# Fitting a nanobody to a DUF4783 protein

A phenylalanine sits on a strand of the target, a DUF4783 domain-containing protein from Algoriphagus, with a valine, a tyrosine and a lysine nearby. A 112-residue nanobody is modelled against this surface. All structures and binding outcomes here come from computed complexes, and none from measurement.

Target: MIYLILAAFISLGNPVDEVKVESIDPIVEALDRGSSSELAQYFDSSIQLNLNGKQGSYSSSQAEQVLKEFFRQNPPNSFAVVYSSQKNSRVNSYVGNYQSINRLFKVFLKVNEKDNSIRLYSLEFVAG

Starting nanobody: EVQLVESGGGLVQAGGSLRLSCVASGINTARNNSAWYRQPPGNERDWVATIFIPFKFIADSVKGRFTVSRDNAKNTLYLQMNSLEPEDTATYYCWDMEGEIWGQGTLVTVSS

A model of the two together, with the target as the first chain:
């Protein structure tokens, strides 16, 4: 018996005329799965990373590789946003808890809006 | 030139207080994320506190004892450290995220 999921994309309701990412849900989901490749879809052209004190400015592809290794060493059990803040009536800064098996990280992330989509340009993981 | 300069460190007895300052020059940090880290002797650099505008976050190990603030007119980040314990002994560094720059550090020694 094959349980293969029939991935029927049903375009019900409003057409996605604007695939306008006005929330960070996809970024949260990528962090929750520990998927650098999914997360990289939302990077700005460059992104500032701070991985527990090791920081730098990276191209999108460099950041994907650095984060791939970070997620391998620190696989997530869960990730959840716990605070957000607004600037000019737009939520652009977020704090989350990234629970790995051995360690809790606070995650600080910042997004901006480009072309009606949200782009991640700053991501920090700090232990404690 | 762009630099951050920490000050206010020194020797203090357990239970005492210190206020660290981080003065930025060559860069306006008023709208930047900023942080304090510390490196205990022989150990890795640990996160202490962050201003992630407009939020402030304090590491659990020092919550209730340390506070972080900024005076934008003076381009200065502060760390107020109260009820100091010997395990707070470390070199304290400030970090400006948008400037991508660390300070040189200021040594805090807490004696029992």
């Amino acid at each position: 018996m094959i349980y293969l999921i029939l991935a029927a994309f049903i375009s019900l309701g409003n057409p996605v005329d604007e695939v306008k990412v006005e929330s960070i849900d996809p970024i949260v989901e990528a962090l929750d799965r520990g998927s650098s490749s999914e997360l990289a879809q939302y990077f700005d052209s460059s992104i500032q990373l701070n991985l527990n004190g090791k920081q730098g400015s990276y191209s999108s592809s460099q950041a994907e590789q650095v984060l791939k290794e970070f997620f391998r060493q620190n696989p997530p059990n869960s990730f959840a946003v716990v605070y957000s803040s607004q600037k000019n009536s737009r939520v652009n800064s977020y704090v989350g808890n990234y629970q790995s098996i051995n360690r809790l990280f606070k995650v600080f992330l910042k997004v901006n809006e480009k072309d009606n989509s949200i782009r991640l340009y700053s991501l920090e993981f700090v232990a404690g | 030139e762009v630099q951050l300069v920490e000050s206010g460190g020194g020797l203090v007895q357990a239970g005492g207080s210190l206020r660290l300052s981080c003065v930025a020059s060559g860069i306006n940090t008023a709208r930047n994320n900023s942080a304090w880290y510390r490196q205990p002797p022989g150990n890795e650099r640990d996160w202490v506190a962050t201003i992630f505008i407009p939020f402030k976050f304090i590491a659990d190990s020092v919550k209730g004892r340390f506070t972080v603030s900024r005076d934008n007119a003076k381009n200065t980040l502060y760390l107020q450290m109260n009820s100091l314990e010997p395990e707070d002994t470390a070199t304290y560094y400030c970090w400006d995220m948008e400037g991508e720059i660390w300070g040189q550090g200021t040594l805090v020694t807490v004696s029992s």

Numbering is sequential along each chain and follows no antibody scheme. Each candidate makes substitutions in the baseline, the best nanobody so far.

## Glutamate 100 to glutamine

Binder Glu100, in the CDR3 loop, touches and hydrogen-bonds to target Gln48. In what direction, if any, would glutamine move predicted binding?

Result: Sharply upward. This candidate becomes the baseline.

Gln100 still touches target Gln48 but gives up the hydrogen bond, while binder Glu98 gains a backbone hydrogen bond with that residue. Removing the charge may let the loop settle more comfortably.

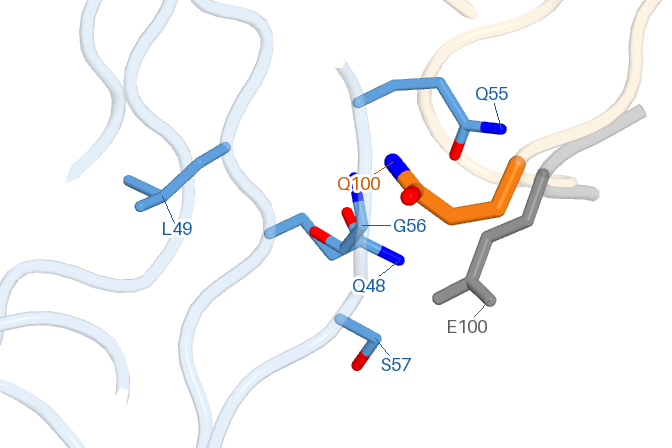
Glutamate 100 (gray) to glutamine (orange), with target residues including Gln48 and Gln55 in blue. Only one of the repeated predictions is pictured each time, with dashes for its possible hydrogen bonds; a bond that most other predictions lack is treated as absent in the text.

## Glutamate 98 to aspartate

Besides that backbone bond, Glu98 in CDR3 forms a salt bridge with target Lys110. Is the aspartate variant predicted to hold the target more tightly?

Result: Seemingly yes, and Asp98 is carried forward.

The salt bridge stays, though the backbone bond drops out. A shorter, less flexible acid may pay a smaller price for being held against the lysine.

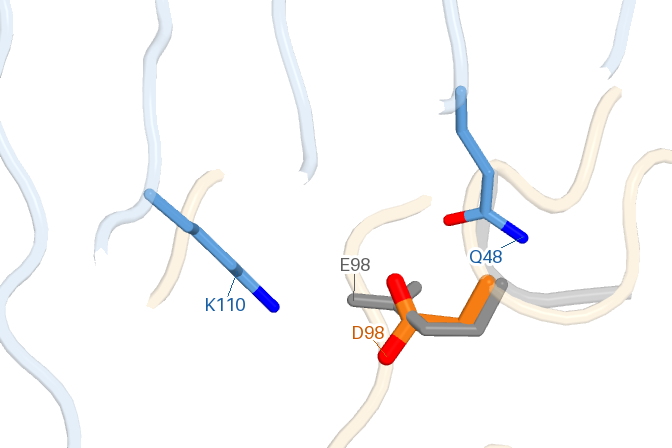
Glutamate 98 to aspartate, with target Gln48 and Lys110.

## Phenylalanine 55 to tyrosine

Phe55 in CDR2 rests against target Tyr83 and Ser84. Is the nanobody expected to bind better with tyrosine?

Result: No, worse. The baseline stands.

Tyr55 keeps only the Tyr83 contact, and binder Tyr37 loses its hydrogen bond to target Asn50. The added hydroxyl finds no partner in this model, which may make it costly to accommodate.

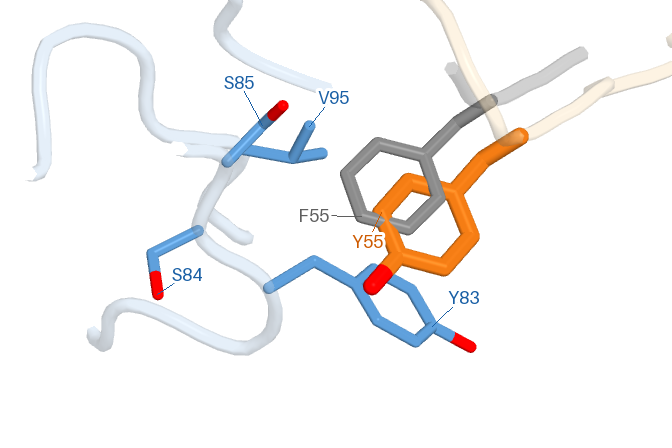
Phenylalanine 55 to tyrosine, with target Tyr83, Ser84, Ser85 and Val95.

## Methionine 97 to serine

Met97 in CDR3 lies across target Gln48, Asn50 and Glu124. What happens to predicted binding with serine here?

Result: It likely falls steeply, so Met97 stays.

The nanobody can no longer be placed reliably on the target. Serine is probably too short to cover the surface that methionine spans.

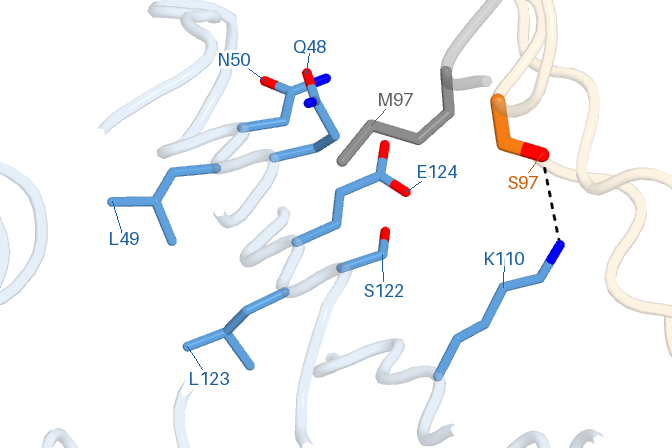
Methionine 97 to serine, with target residues including Gln48, Asn50 and Glu124.

## Phenylalanine 55 to glutamine

This substitution replaces the CDR2 ring beside target Tyr83 and Ser84 with a flexible amide. Is it tolerated without loss of predicted affinity?

Result: No, much of the predicted affinity is lost. The baseline is unchanged.

Gln55 still touches Tyr83. Binder Phe52 trades target Lys110 for Tyr83, and binder Phe57 loses Tyr83. An aromatic ring at 55 may help keep its neighbours arranged.

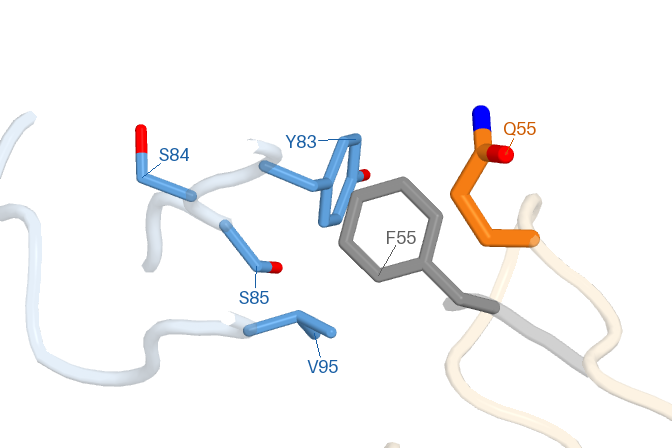
Phenylalanine 55 to glutamine, with target Tyr83, Ser84, Ser85 and Val95.

## Phenylalanine 52 to tyrosine

Phe52 in CDR2 nestles among target Ser93, Tyr94, Val95, Phe108 and Lys110. Would tyrosine count as an affinity-maturing substitution?

Result: No, it badly erodes computed affinity. Phe52 remains.

Tyr52 loses Tyr94 and Lys110, and binder Tyr37 loses its bond to target Asn50. New hydrogen bonds from CDR3 do not compensate. The site seems to have little room for a hydroxyl.

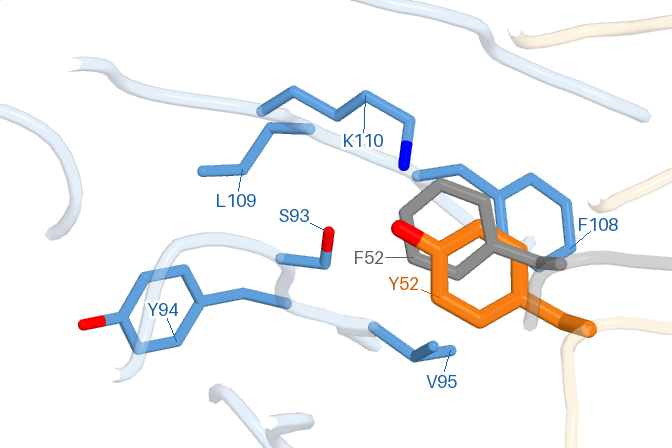
Phenylalanine 52 to tyrosine, with target residues including Tyr94, Phe108 and Lys110.

## Phenylalanine 57 to methionine

Phe57 in CDR2 meets target Tyr83, Val95, Lys106 and Phe108. Which way, if any, would methionine move modelled binding?

Result: Far downward. The baseline keeps Phe57.

Met57 reaches Lys106 and Phe108 but misses Tyr83 and Val95. Hydrophobicity alone appears insufficient, since a slim chain cannot cover this patch as a flat ring does.

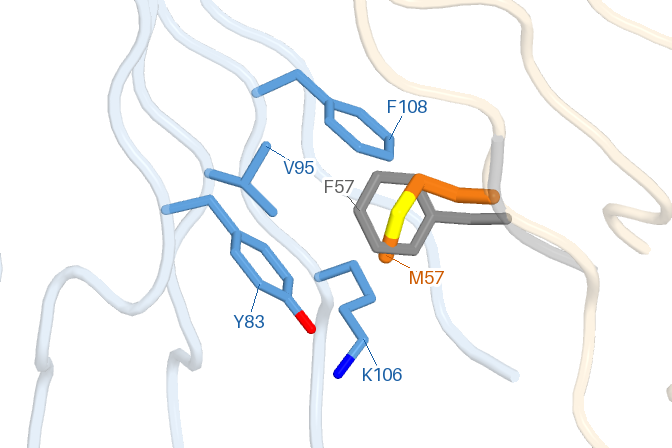
Phenylalanine 57 to methionine, with target Tyr83, Val95, Lys106 and Phe108.

## Isoleucine 53 to glycine

Ile53 in CDR2 only grazes target Ser85. Does the glycine variant hold on more tightly?

Result: Seemingly not; its predicted grip loosens greatly. Ile53 stays.

Gly53 makes no lasting contact. Binder Tyr37 loses its bond to target Asn50, while CDR3 gains hydrogen bonds. These shifts do not explain so large a drop, but glycine may make the loop too flexible.

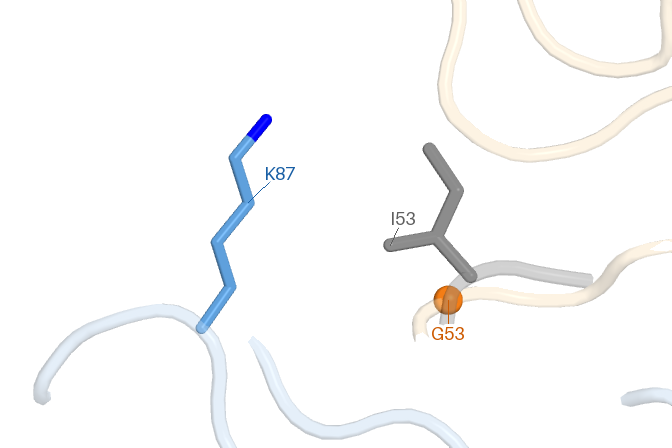
Isoleucine 53 to glycine, with target Lys87.

## Methionine 97 to isoleucine

Isoleucine keeps a hydrophobic side chain where binder Met97 meets target Gln48, Asn50 and Glu124. Is this candidate predicted to bind better?

Result: No, much worse. Met97 is retained.

As with serine, no dependable binding arrangement emerges. Isoleucine branches close to the backbone, which suggests that methionine's reach and flexibility matter here.

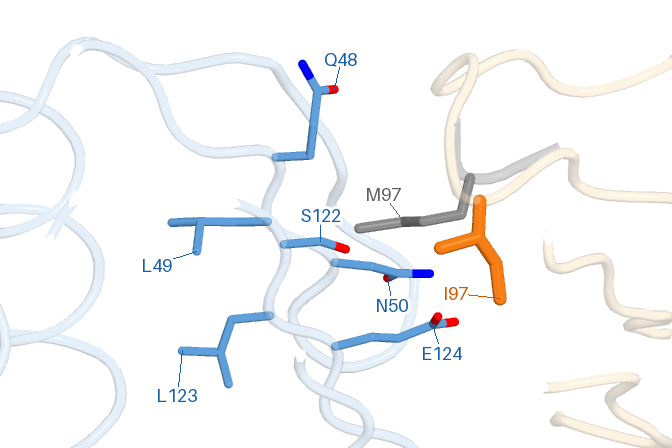
Methionine 97 to isoleucine, with target residues including Gln48, Asn50 and Glu124.

## Asparagine 33 to histidine and phenylalanine 52 to leucine

Asn33 in CDR1 just brushes target Lys110, while binder Phe52 fills the site around target Val95 and Phe108. What happens to modelled binding when both change?

Result: It likely goes down. The pair is set aside.

His33 leans on target Phe108 and Lys110 and hydrogen-bonds to the lysine. Leu52 touches only target Ser85 and Ser93. The lost aromatic packing may outweigh histidine's new contacts, though this candidate cannot separate the effects.

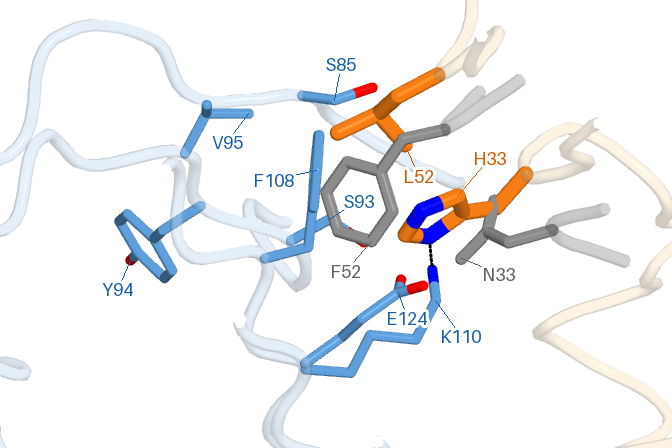
Asparagine 33 to histidine and phenylalanine 52 to leucine, with target residues including Ser93, Phe108 and Lys110.

## Asparagine 33 to histidine and phenylalanine 55 to tyrosine

In the baseline, Asn33 scarcely reaches target Lys110, and Phe55 touches target Tyr83 and Ser84. Is this pair of substitutions tolerated without loss of predicted affinity?

Result: Yes, and predicted affinity even improves. Both enter the baseline.

His33 contacts target Phe108, Lys110 and Glu124 and hydrogen-bonds to Glu124, as binder Trp95 now does too. Tyr55 keeps Tyr83 and bonds to the Ser84 backbone. Because Tyr55 alone fares worse, His33 evidently helps in its presence, perhaps by positioning the nanobody so that the hydroxyl finds a partner. Whether His33 needs Tyr55 is untested.

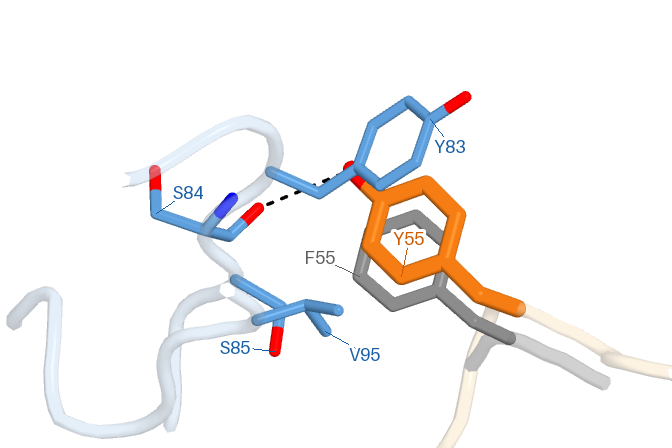
Phenylalanine 55 to tyrosine, with target Tyr83, Ser84, Ser85 and Val95.

## Methionine 97 to serine, with His33 and Tyr55

Binder Met97 now touches target Leu49 as well as Gln48, Asn50 and Glu124. Would serine mature affinity in this setting?

Result: No, it severely erodes predicted affinity. The baseline holds.

Again the nanobody's placement is uncertain. The contacts gained elsewhere apparently cannot replace methionine's long side chain.

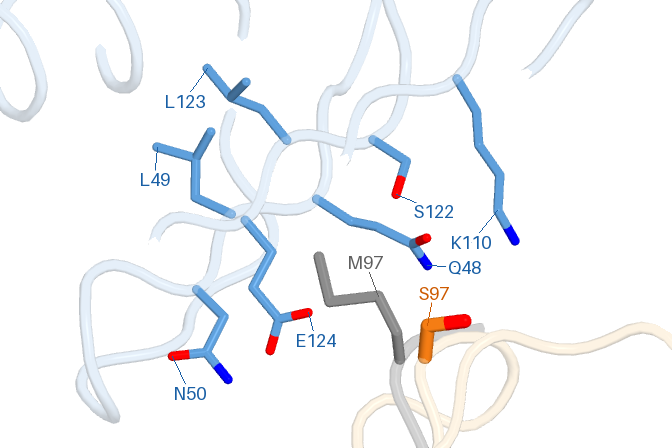
Methionine 97 to serine, laid onto the earlier design's pose, with target residues including Gln48, Leu49, Asn50 and Glu124.

## Phenylalanine 52 to leucine, with His33 and Tyr55

Binder Phe52 still contacts target Ser93, Tyr94, Val95, Phe108 and Lys110. In what direction, if any, would leucine alone move computed binding?

Result: Steeply downward. Phe52 stays.

Leu52 again reaches only target Ser85 and Ser93, and binder His33 lets go of target Glu124. Now isolated, the substitution suggests that leucine lacks the size and flat shape this site needs.

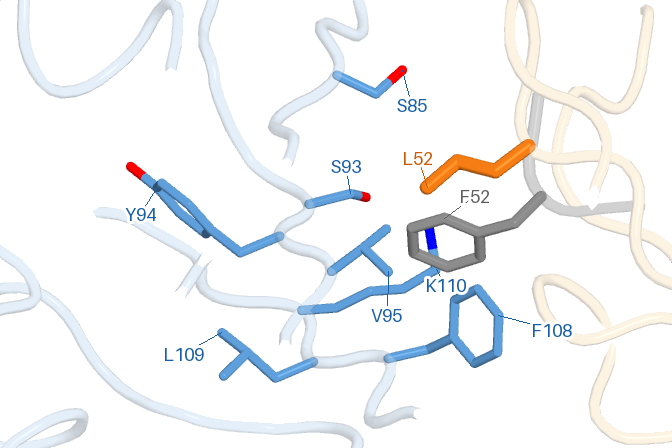
Phenylalanine 52 to leucine, with target residues including Ser85, Ser93, Val95 and Phe108.

## Isoleucine 53 to glycine, with His33 and Tyr55

Binder Ile53 still makes only glancing contact with target Ser85. Does glycine give this baseline a tighter hold?

Result: Seemingly not; the modelled grip is far looser. Ile53 is kept.

Gly53 has no stable contact, binder His33 packs less against target Glu124, and binder Met97 trades target Gln48 and Leu49 for Ser122. Both glycine candidates fit the idea that isoleucine supports the loop's shape.

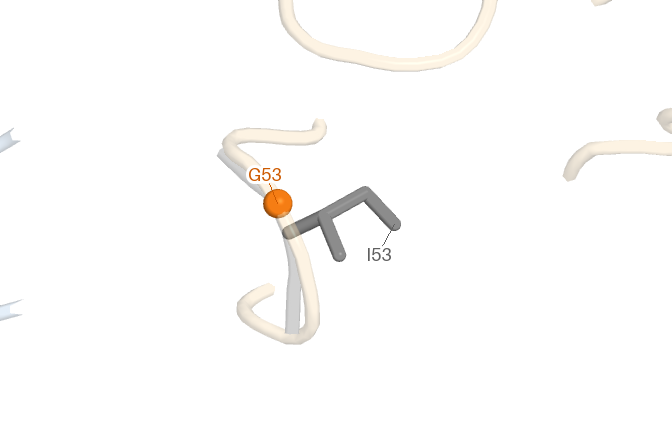
Isoleucine 53 to glycine, with the old binder laid onto the new pose and no target residue near enough to draw.

## Phenylalanine 52 to tyrosine, with His33 and Tyr55

This substitution adds a hydroxyl to the binder ring seated among target Ser93, Tyr94, Val95, Phe108 and Lys110. Is binding expected to improve?

Result: No, it is predicted to be much worse. The baseline stands.

Tyr52 hydrogen-bonds to the backbone of target Leu109, and binder Glu44 gains a salt bridge with target Lys54. However, the Tyr94 contact disappears, as does binder Tyr55's bond to target Ser84. The new polar contacts probably come at the expense of overall fit.

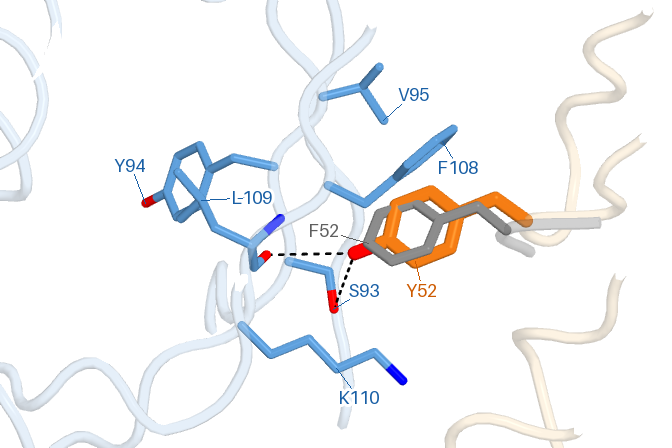
Phenylalanine 52 to tyrosine, with target residues including Tyr94, Phe108 and Leu109.

## Histidine 33 to glutamine and proline 54 to aspartate

Binder His33 touches target Phe108, Lys110 and Glu124, while Pro54 in CDR2 skims target Ser85. What happens to predicted binding with both replaced?

Result: It likely drops a long way. Neither substitution is kept.

Gln33 preserves the hydrogen bond to Glu124 but loses the ring's packing, and Asp54 finds no consistent partner. Lost packing, lost proline rigidity or both could be responsible.

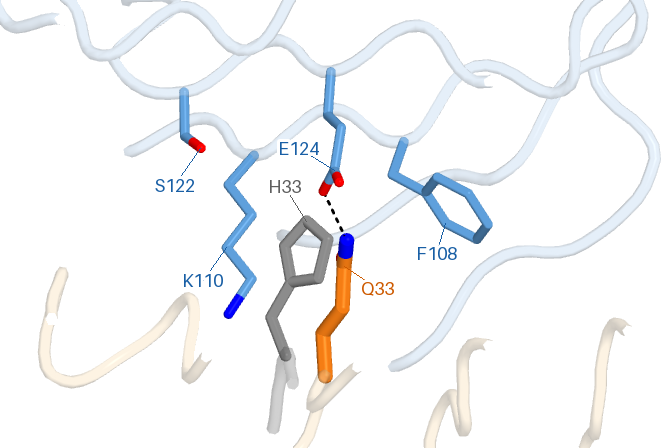
Histidine 33 to glutamine, with target Phe108, Lys110, Ser122 and Glu124.

## What this target wants from a binder

The best design carries His33, Tyr55, Asp98 and Gln100, and its predicted binding is far better than that of the starting nanobody.

Final nanobody: EVQLVESGGGLVQAGGSLRLSCVASGINTARNHSAWYRQPPGNERDWVATIFIPYKFIADSVKGRFTVSRDNAKNTLYLQMNSLEPEDTATYYCWDMDGQIWGQGTLVTVSS

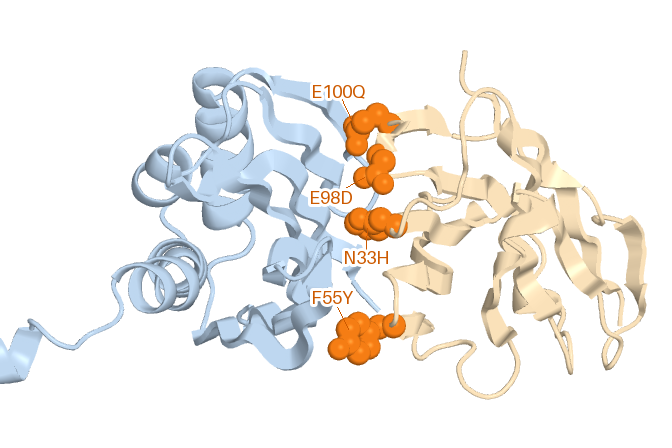
The final complex, with the target pale blue, the binder pale orange and the substituted side chains as orange spheres.

The predictions favor aromatic rings over the target strands bearing Tyr83, Val95 and Phe108. On the binder, that means phenylalanine at 52 and 57, and histidine at 33 to span target Phe108, Lys110 and Glu124. Position 55 also prefers a ring, with tyrosine favored only alongside His33.

In CDR3, they favor a long, unbranched methionine at 97, a short acid at 98 facing target Lys110, and a neutral amide at 100 beside target Gln48. Binder Tyr37, Trp47, Asp60, Trp95 and Trp102 add further contacts, though no substitution tests them.

The predictions argue against serine or isoleucine at 97, tyrosine or leucine at 52, glutamine at 55, methionine at 57, and Gln33 paired with Asp54. They also argue against glycine at 53, where even a side chain that hardly meets the target appears to support the interface.